Side-chain swaps in a nanobody against a flavodoxin domain

The target was a flavodoxin domain-containing protein from a Bacillota bacterium: MKTLVIFESKYGSTEKYATDIAKRVDGDLCPFKKVKWKNIHDYDIIVFGSYIRGGKIQKIDDFLQHWEEMKDKAVLLFATGMGMANKESRENLIQTNVLGDYHLRFYQFRGSFDFSKLNFMDRLMFAQSLKFMEAHPELAGGNPQDISWVKDNPIEVYDNEKVDRVVNVIQEIKLGEASK

The starting binder was a nanobody of 125 residues: EVQLQASGGGFVQPGGSLRLSCAASGYTFSRYSMGWFRQAPGKEREFVSAIKNDEGGSTYYADSVKGRFTISRDNSKNTVYLQMNSLRAEDTATYYCAPIPGSLSQLLQFGGLYWGQGTQVTVSS

Here is the predicted structure of the unmutated complex.
């Protein structure tokens, strides 16, 4: 069985997860914008990894436009985000991104965050947003001390256990087909 | 990708009116409060108005615009509006719209907030 791992990444966390999964399952790795959809029929297992922005999994609508070409395949989706990865946030993501209409497995990964590594426009916009949240707690609901702390303290996260689970599910799919 | 398109700016005489629009895409518009901000040449960007994403649609205004400006939103069109009446010379600025995260977690989930391209409002006397 052949695996294709597709990723959409802005600051590298999603790409790192996708690269790891592709290596461990001996799959092909492809950035989303370089996917040749006519070749999707060569694969039995599709993994799509992307990042969450504002509750929306980036490129998810574009990916799901190709569902008819993938509906007979095993499809795994992972989304990398900075928020709490719990049952409530998972259900909110499923609902917001309309994932329940599709026969796919969905996983939520945590991403790393480093203010100093943001590009110029994102850094400027993030800094202005932090200043606003500190000045207007009634609107933004943030704790000013936590907000100030994140500017100086990178959040380094890599969910090894969740990567292991995705890899194991892919290997089980391969073994299940072989045992039939 | 997140996109915020502010429009409706222009030249207007003191006492006139303008209506700004901001079309948003690439994120879940209805889950975020929305704000209008402005920046005059040589000044820091300042808060103008906000409308919350709650069921009441609570609105907030800077003191300098209260009673003259009205914010509203249409979630079916992913659009926030700013009706500006009784315009004054000091309202001259580039106006920006942006989502307002309700928590640090929401801010981090945005991965850097976008203010979009602004729209110029010039009140000349």
């Amino acid at each position: 069985m052949k695996t294709l791992v597709i990723f959409e990444s802005k600051y590298g966390s999603t790409e790192k997860y996708a690269t790891d999964i592709a290596k461990r399952v001996d799959g092909d790795l492809c950035p989303f914008k370089k996917v040749k959809w006519k070749n999707i029929h060569d694969y039995d297992i599709i993994v799509f990894g992307s990042y969450i922005r504002g509750g929306k999994i980036q490129k998810i609508d574009d990916f799901l436009q190709h569902w008819e070409e993938m509906k007979d395949k095993a499809v795994l989706l992972f989304a990398t985000g900075m928020g709490m990865a719990n049952k409530e946030s998972r259900e909110n993501l499923i609902q917001t991104n309309v994932l329940g209409d599709y026969h796919l497995r969905f996983y939520q990964f945590r991403g790393s965050f480093d203010f100093s590594k943001l590009n110029f426009m994102d850094r400027l916009m993030f800094a202005q947003s932090l200043k606003f949240m500190e000045a207007h707690p009634e609107l933004a609901g943030g704790n000013p001390q936590d907000i100030s702390w994140v500017k100086d303290n990178p959040i380094e996260v890599y969910d090894n256990e969740k990567v292991d689970r995705v890899v194991n599910v892919i290997q089980e799919i391969k073994l299940g087909e072989a045992s039939k | 990708e997140v996109q915020l398109q502010a429009s409706g700016g222009g030249f207007v005489q003191p006492g006139g009116s303008l209506r700004l629009s901001c079309a948003a895409s690439g994120y879940t518009f209805s889950r975020y409060s929305m704000g209008w901000f402005r920046q005059a040449p040589g000044k820091e960007r300042e808060f103008v108005s906000a409308i919350k994403n709650d069921e009441g649609g609570s609105t907030y205004y800077a003191d300098s615009v209260k009673g003259r400006f009205t914010i509203s939103r249409d979630n079916s069109k992913n659009t926030v509006y700013l009706q500006m009446n009784s315009l004054r010379a000091e309202d001259t600025a580039t106006y920006y719209c942006a989502p307002i995260p309700g928590s640090l977690s929401q801010l981090l989930q945005f991965g850097g907030l976008y203010w979009g391209q602004g729209t110029q409002v010039t009140v000349s006397s």

The target site combined loops, including Arg53 to Lys56, with helical stretches bearing hydrophobic residues such as Phe126, Phe132 and Leu139. Each effect described here rests on a computed assessment of a predicted structure, and nothing was measured. Residues are numbered sequentially along each chain, not by an antibody scheme. Every trial altered the best nanobody so far, called the current lead. At first this was the starting design, which could not be placed reliably on the target.

In trial 1, after swaps of Leu108 to Phe and Gly112 to Ser, predicted affinity was lower. Both enlarged residues in CDR3, the third binding loop, but neither design had a dependable pose that could explain the loss.

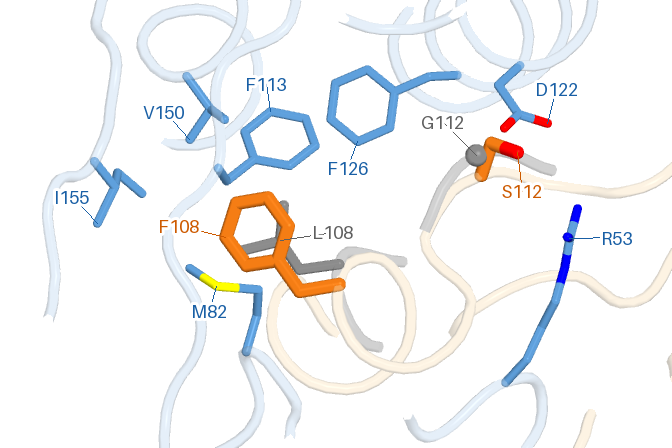
Leu108 to Phe and Gly112 to Ser, with old side chains gray, new ones orange, and target residues, including Met82 and Phe126, blue. Only one of the repeated predictions is pictured each time, with dashes for its possible hydrogen bonds; the discussion ignores those that don't recur across predictions.

The trial 2 variant, Tyr27 to Trp, Phe110 to Tyr and Gly111 to Gln, brought no predicted gain or loss. Tyr110 lay against target Gly54 and Gln111 against target Tyr11, while Trp27 in CDR1 grazed target Thr96. These contacts gave no evident advantage, and the starting design stayed.

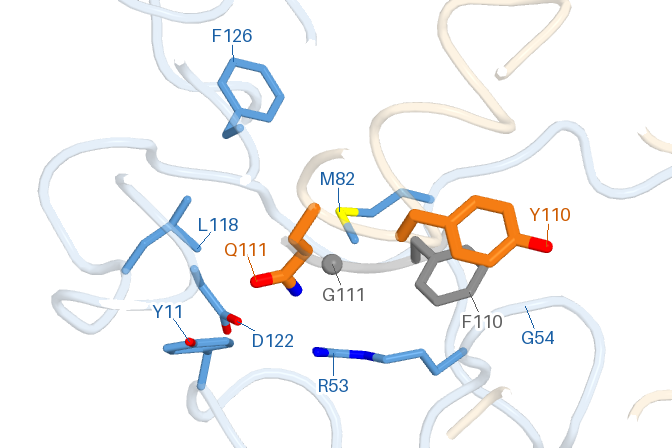
Gly111 to Gln and Phe110 to Tyr, with target Tyr11, Arg53 and Gly54.

Engineered into the current lead in trial 3, Gly102 to Val and Phe110 to Tyr left predicted binding about the same. Adding a branched side chain and a hydroxyl to CDR3 did not settle the pose, and neither swap was kept.

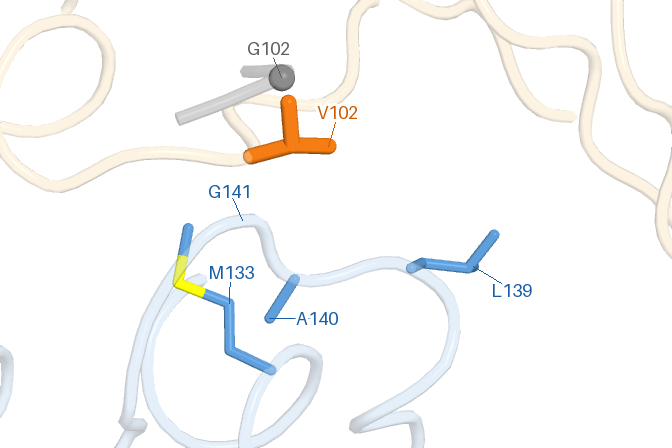
Gly102 to Val, with target Met133, Leu139 and Gly141.

After Ile100 to Met, Gln109 to Met and Phe110 to Asn in trial 4, computed affinity fell. CDR3 had given up an aromatic ring for a small amide, but with the pose still uncertain, no particular contact could be blamed.

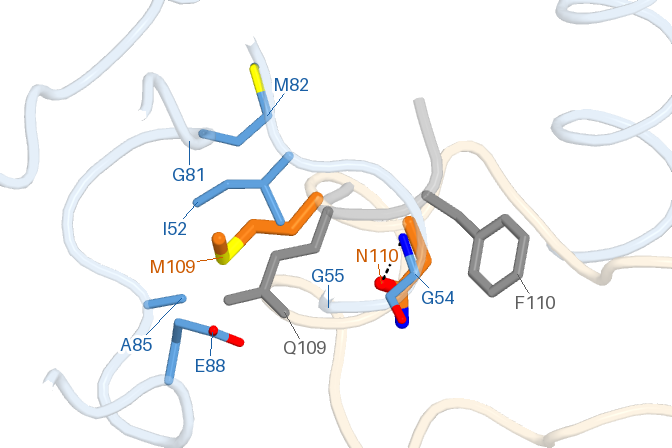
Gln109 to Met and Phe110 to Asn, with target Ile52, Gly54 and Met82.

The Tyr27 to Trp and Ser105 to Tyr variant of trial 5 was predicted to bind about as well as the current lead, which stayed. Extra aromatic bulk in CDR1 and CDR3 produced no well-defined interface.

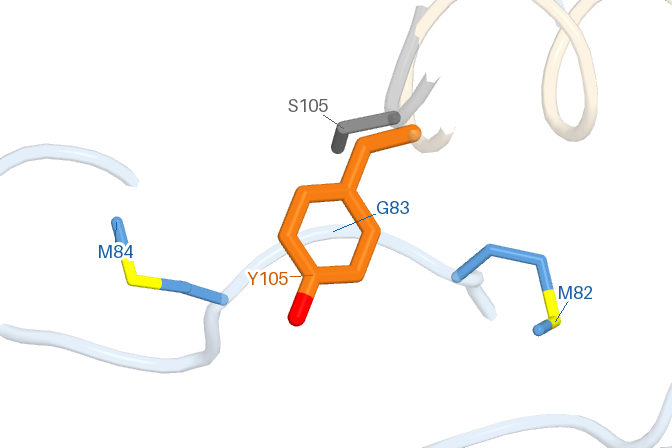
Ser105 to Tyr, with target Met82, Gly83 and Met84.

Introduced in trial 6, Gly102 to Ala, Leu108 to Ala and Leu113 to Val loosened predicted binding. Shortening two leucines removed hydrophobic surface from CDR3, a possible cost, though there was no reliable pose to confirm it.

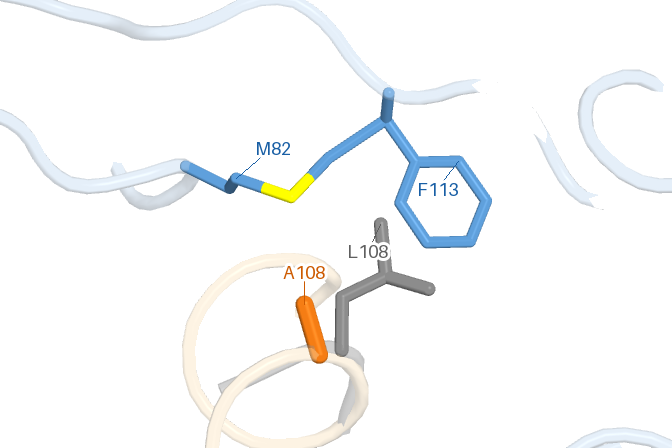
Leu108 to Ala, with target Met82 and Phe113 and the old binder laid onto the new pose.

After Ser33 to Asn and Gln109 to Asp in trial 7, predicted affinity was far higher, and this variant became the current lead. The nanobody now took up a defined position. Asn33 in CDR1 brushed target Leu139, while Asp109 in CDR3 lightly touched target Ile52 to Gly55 and Met82. Aspartate is shorter than glutamine and readily accepts backbone hydrogen bonds, so it may have suited this glycine-rich loop. Such light contacts did not fully explain the gain, however, and neither swap was tested alone.

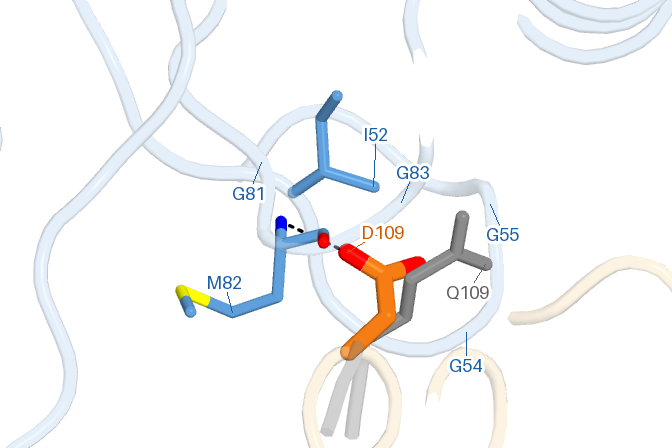
Gln109 to Asp, with target Ile52, Gly54, Gly55 and Met82.

The trial 8 variant, Thr28 to Val with Leu113 to Met, showed no real change in modelled binding and was set aside. Valine resembles threonine in shape but lacks its hydroxyl. It kept the backbone hydrogen bond to target Gly54, while side-chain bonds to target Gly54 and Thr96 gave way to packing against Gly55 and Thr96. Met113, like leucine, rested on target Ser129 and Phe132 and bonded to Ser129 through its backbone.

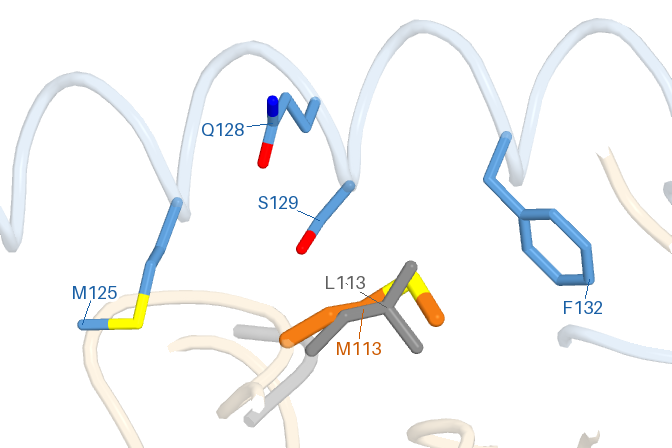
Leu113 to Met, with target Ser129 and Phe132.

Built into the current lead in trial 9, Tyr32 to Phe, Gly112 to Phe and Leu113 to Met weakened predicted binding. Residue 32 stayed against target Gly54. Phe112 pressed on target Phe126 and Ser129, which glycine had only skimmed, but residue 113 lost its packing on target Phe132 and its hydrogen bond to Ser129. The new ring may have shifted its neighbour in this combination.

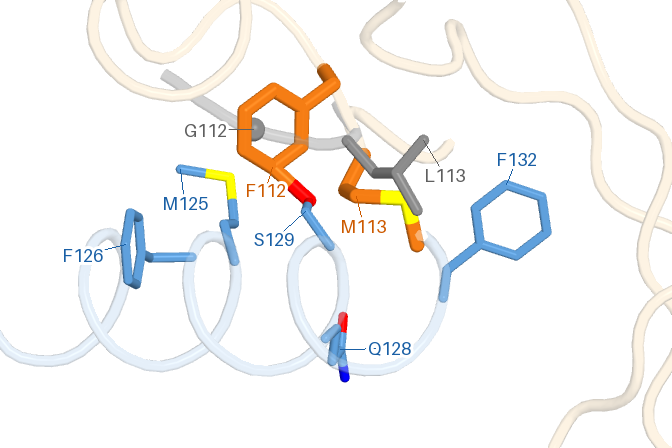
Leu113 to Met and Gly112 to Phe, with target Phe126, Ser129 and Phe132.

After Gly102 to Ser, Gly112 to Phe and Leu113 to Met in trial 10, computed affinity was far higher, and all three were carried forward. Ser102 preserved the backbone hydrogen bond to target Gly141. Phe112 now covered target Asp122, Met125 and Phe126, while Met113 retained leucine's contacts. Binder Leu107 gained packing on target Leu130, although losses elsewhere included a salt bridge from binder Glu44 to target Lys131. This variant differed from the previous one only at positions 32 and 102, suggesting that the value of a ring against this helix depended on its context.

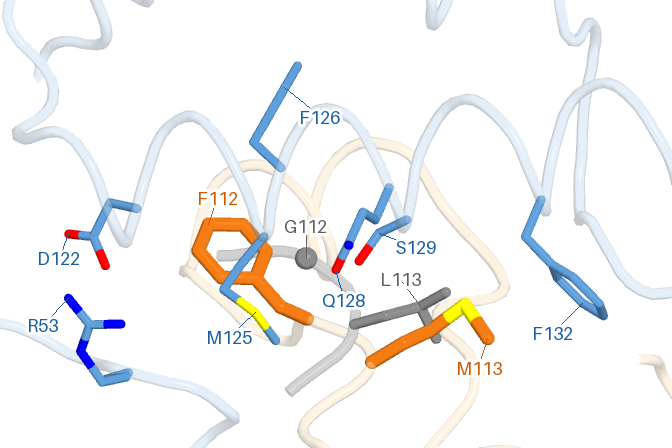
Leu113 to Met and Gly112 to Phe, with target Asp122, Met125, Phe126 and Phe132.

The Ser102 to Asp and Tyr114 to Asp variant of trial 11 was dropped, with far worse predicted binding. Tyr114 had hydrogen-bonded to target Arg53 and leaned on target Met125, whereas the short aspartate held no steady contact. Asp102 kept the backbone bond to target Gly141, but binder Pro101 and Leu107 lost packing on target Met133 and Leu130, respectively. Both the missing ring and the added charge near hydrophobic residues may have contributed.

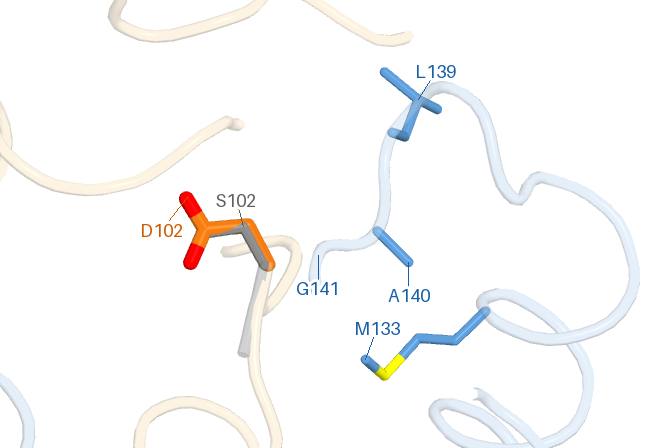
Ser102 to Asp, with target Met133, Leu139 and Gly141.

Engineered into the current lead in trial 12, Tyr27 to Leu and Tyr32 to Phe tightened predicted binding, and both were kept. These CDR1 residues still lay against target Gly54, now without hydroxyls. Binder Ser103 gained a backbone hydrogen bond with target Ala140, while binder Thr28 lost its side-chain bonds to target Gly54 and Gly55. Since the swapped residues kept their partner, the gain may have come from a small resettling of the interface.

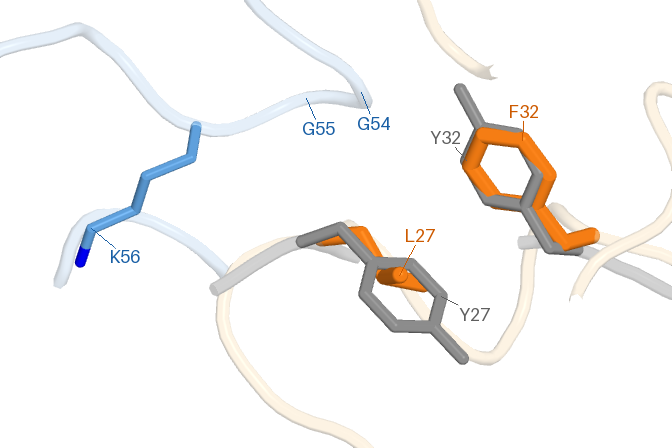
Tyr27 to Leu and Tyr32 to Phe, with target Gly54, Gly55 and Lys56.

After Leu27 to Glu, Ser102 to Arg and Tyr114 to Asn in trial 13, predicted affinity was far lower. Residue 27 moved from target Gly54 to Thr96, binder Thr28 lost its hydrogen bonds to both, and binder Arg31 lost its salt bridge to target Glu88. Arg102, despite its length, made only glancing contacts. Asn114 lost the bond to target Arg53 and scarcely reached Met125, again suggesting that a small polar residue could not replace this tyrosine.

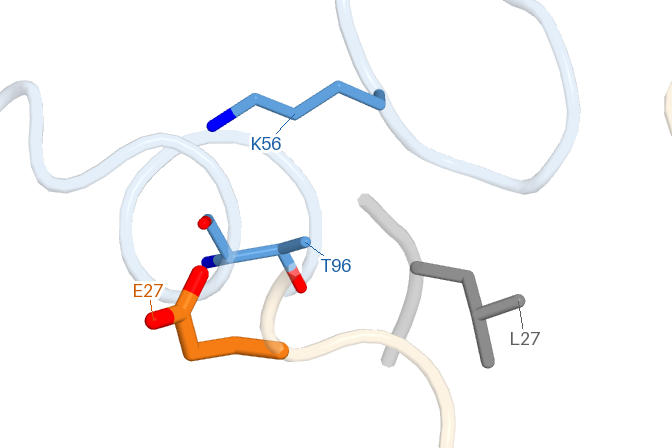
Leu27 to Glu, with target Lys56 and Thr96 and the old binder laid onto the new pose.

The trial 14 variant, Thr28 to Val with Glu55 to Asp, was predicted to bind worse and was discarded. Val28 could not hydrogen-bond to target Thr96. The salt bridge from binder Arg31 to target Glu88 also disappeared, as did the packing of binder Phe110 on target Leu118. Residue 55 in CDR2 had no lasting contact in either form. Valine had been tolerated in trial 8, so either its cost depended on the surrounding sequence or Asp55 acted indirectly.

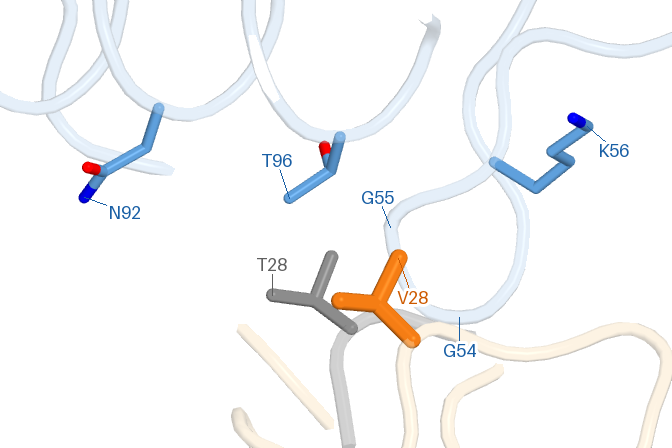
Thr28 to Val, with target Gly54, Gly55 and Thr96.

Introduced in trial 15, Phe32 to Tyr and Ser102 to Gly, both returns to starting residues, loosened modelled binding. Tyr32 still met target Gly54, and Gly102 formed a backbone bond to target Gly141, which serine by now only brushed. However, binder Ser103 lost its bond to target Ala140, and binder Leu107 came away from target Leu130. That leucine contact had first appeared alongside Ser102, so serine may have helped to shape CDR3.

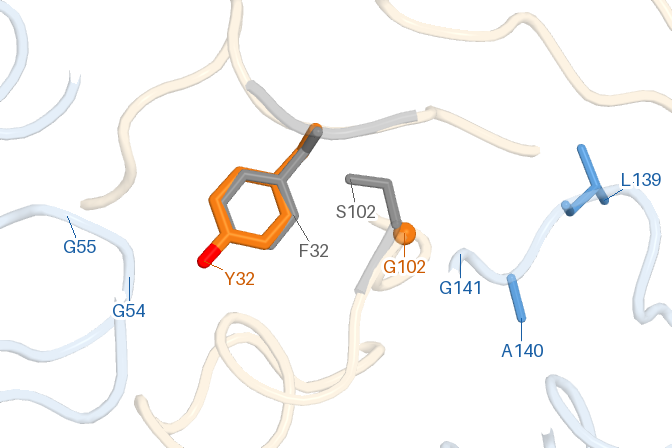
Ser102 to Gly and Phe32 to Tyr, with target Gly54, Ala140 and Gly141.

After Leu104 to Ile, Leu107 to Thr and Phe110 to Gln in trial 16, computed affinity fell sharply. Residue 104 exchanged target Val150 for Asp146. Thr107 kept target Phe126 and reached Ile147, but gave up Leu130 and Met133. Gln110 stayed on target Arg53 and bonded to Lys10, yet lost the ring's packing on target Tyr11 and Leu118. The new hydrogen bond apparently could not repay the lost hydrophobic contact.

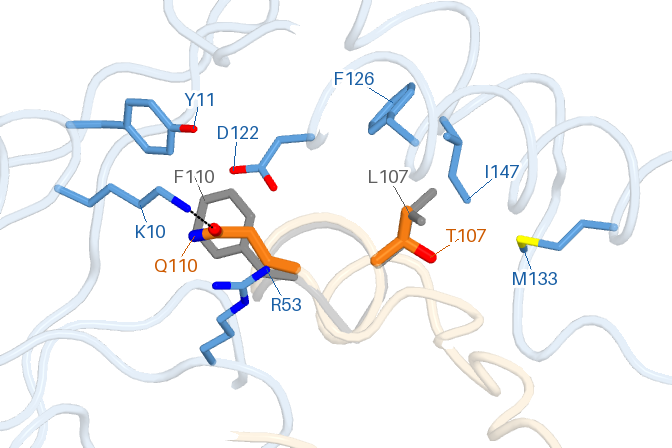
Phe110 to Gln and Leu107 to Thr, with target Lys10, Tyr11, Phe126 and Ile147.

The Ser102 to Gln and Phe110 to Ser variant of trial 17 was rejected, with much weaker predicted binding. Gln102, like serine, only skimmed the region around target Ala140, and binder Leu107 again lost target Leu130. Ser110 merely grazed target Arg53 and Gly54, and was probably too small to fill the space the ring had occupied.

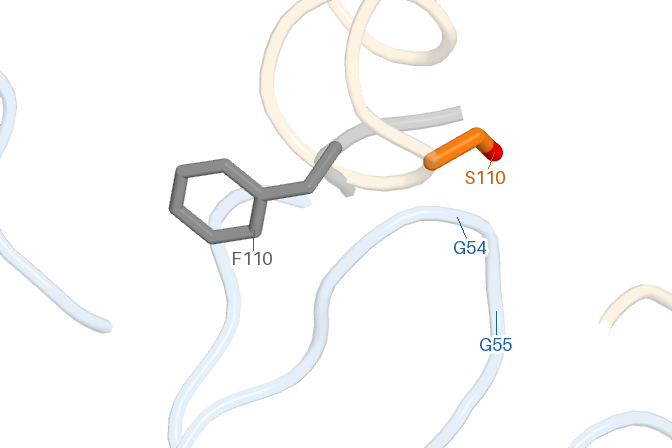
Phe110 to Ser, with target Gly54 and Gly55 and the old binder laid onto the new pose.

Built into the current lead in trial 18, Phe32 to Lys, Asn33 to Gly and Lys52 to Leu greatly loosened predicted binding. Phe32 had rested on target Gly54, while Asn33 and Lys52 had hydrogen-bonded to the backbone of target Leu139 and Glu138, respectively. Neither glycine nor leucine has a side chain able to make such bonds, which may be partly why the nanobody could no longer be placed reliably.

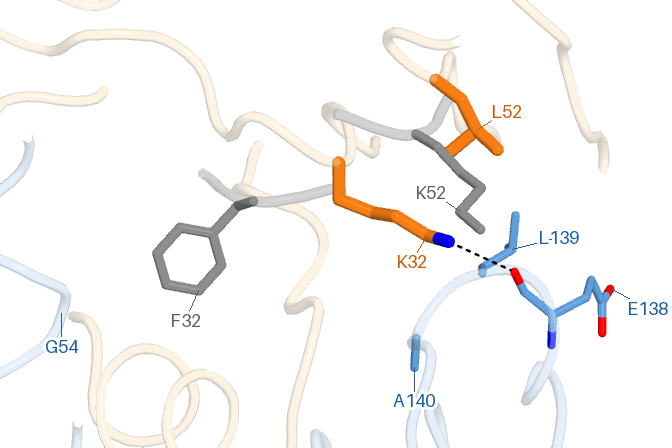
Lys52 to Leu and Phe32 to Lys, with target Gly54, Glu138 and Leu139.

The best design overall came from trial 12 and had a confidently modelled interface. Carrying Leu27, Phe32, Asn33, Ser102, Asp109, Phe112 and Met113, it was predicted to bind far better than the start: EVQLQASGGGFVQPGGSLRLSCAASGLTFSRFNMGWFRQAPGKEREFVSAIKNDEGGSTYYADSVKGRFTISRDNSKNTVYLQMNSLRAEDTATYYCAPIPSSLSQLLDFGFMYWGQGTQVTVSS

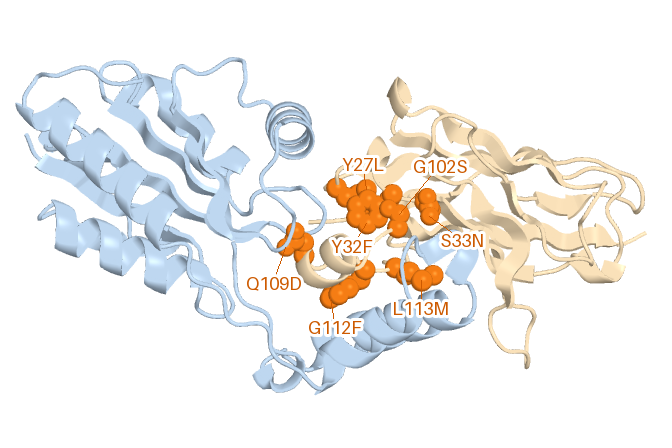
The whole final complex, with the target pale blue, the binder pale orange and side chains that differ from the start as orange spheres.

Against this target, the predictions favored a largely hydrophobic CDR3. Binder Leu104, Leu107 and Leu108 covered a surface that included target Met82, Phe126, Leu130 and Val150, while Phe112 and Met113 lay along the target helix from Asp122 to Phe132. Aromatic rings were favored at binder position 110, against target Tyr11, Arg53 and Leu118, and at 114, where tyrosine combined packing with a hydrogen bond. Framework Phe37 and Phe47 added cover for target Phe132.

Around this core, the predictions favored polar groups that met the target backbone: binder Asp109 at target Gly54 and Met82, and binder Asn33 and Lys52 at target Leu139 and Glu138. In CDR1 they favored nonpolar residues at 27 and 32, with Thr28 bonded to target Thr96 and Arg31 paired with target Glu88. They disfavored combinations that put polar, nonaromatic residues at binder positions 107, 110 or 114, placed charged or long side chains at 102, added charge at 27 or 32, or removed the hydrogen-bond donors at 33 and 52. Because every trial combined swaps, each preference at a single position remains an inference.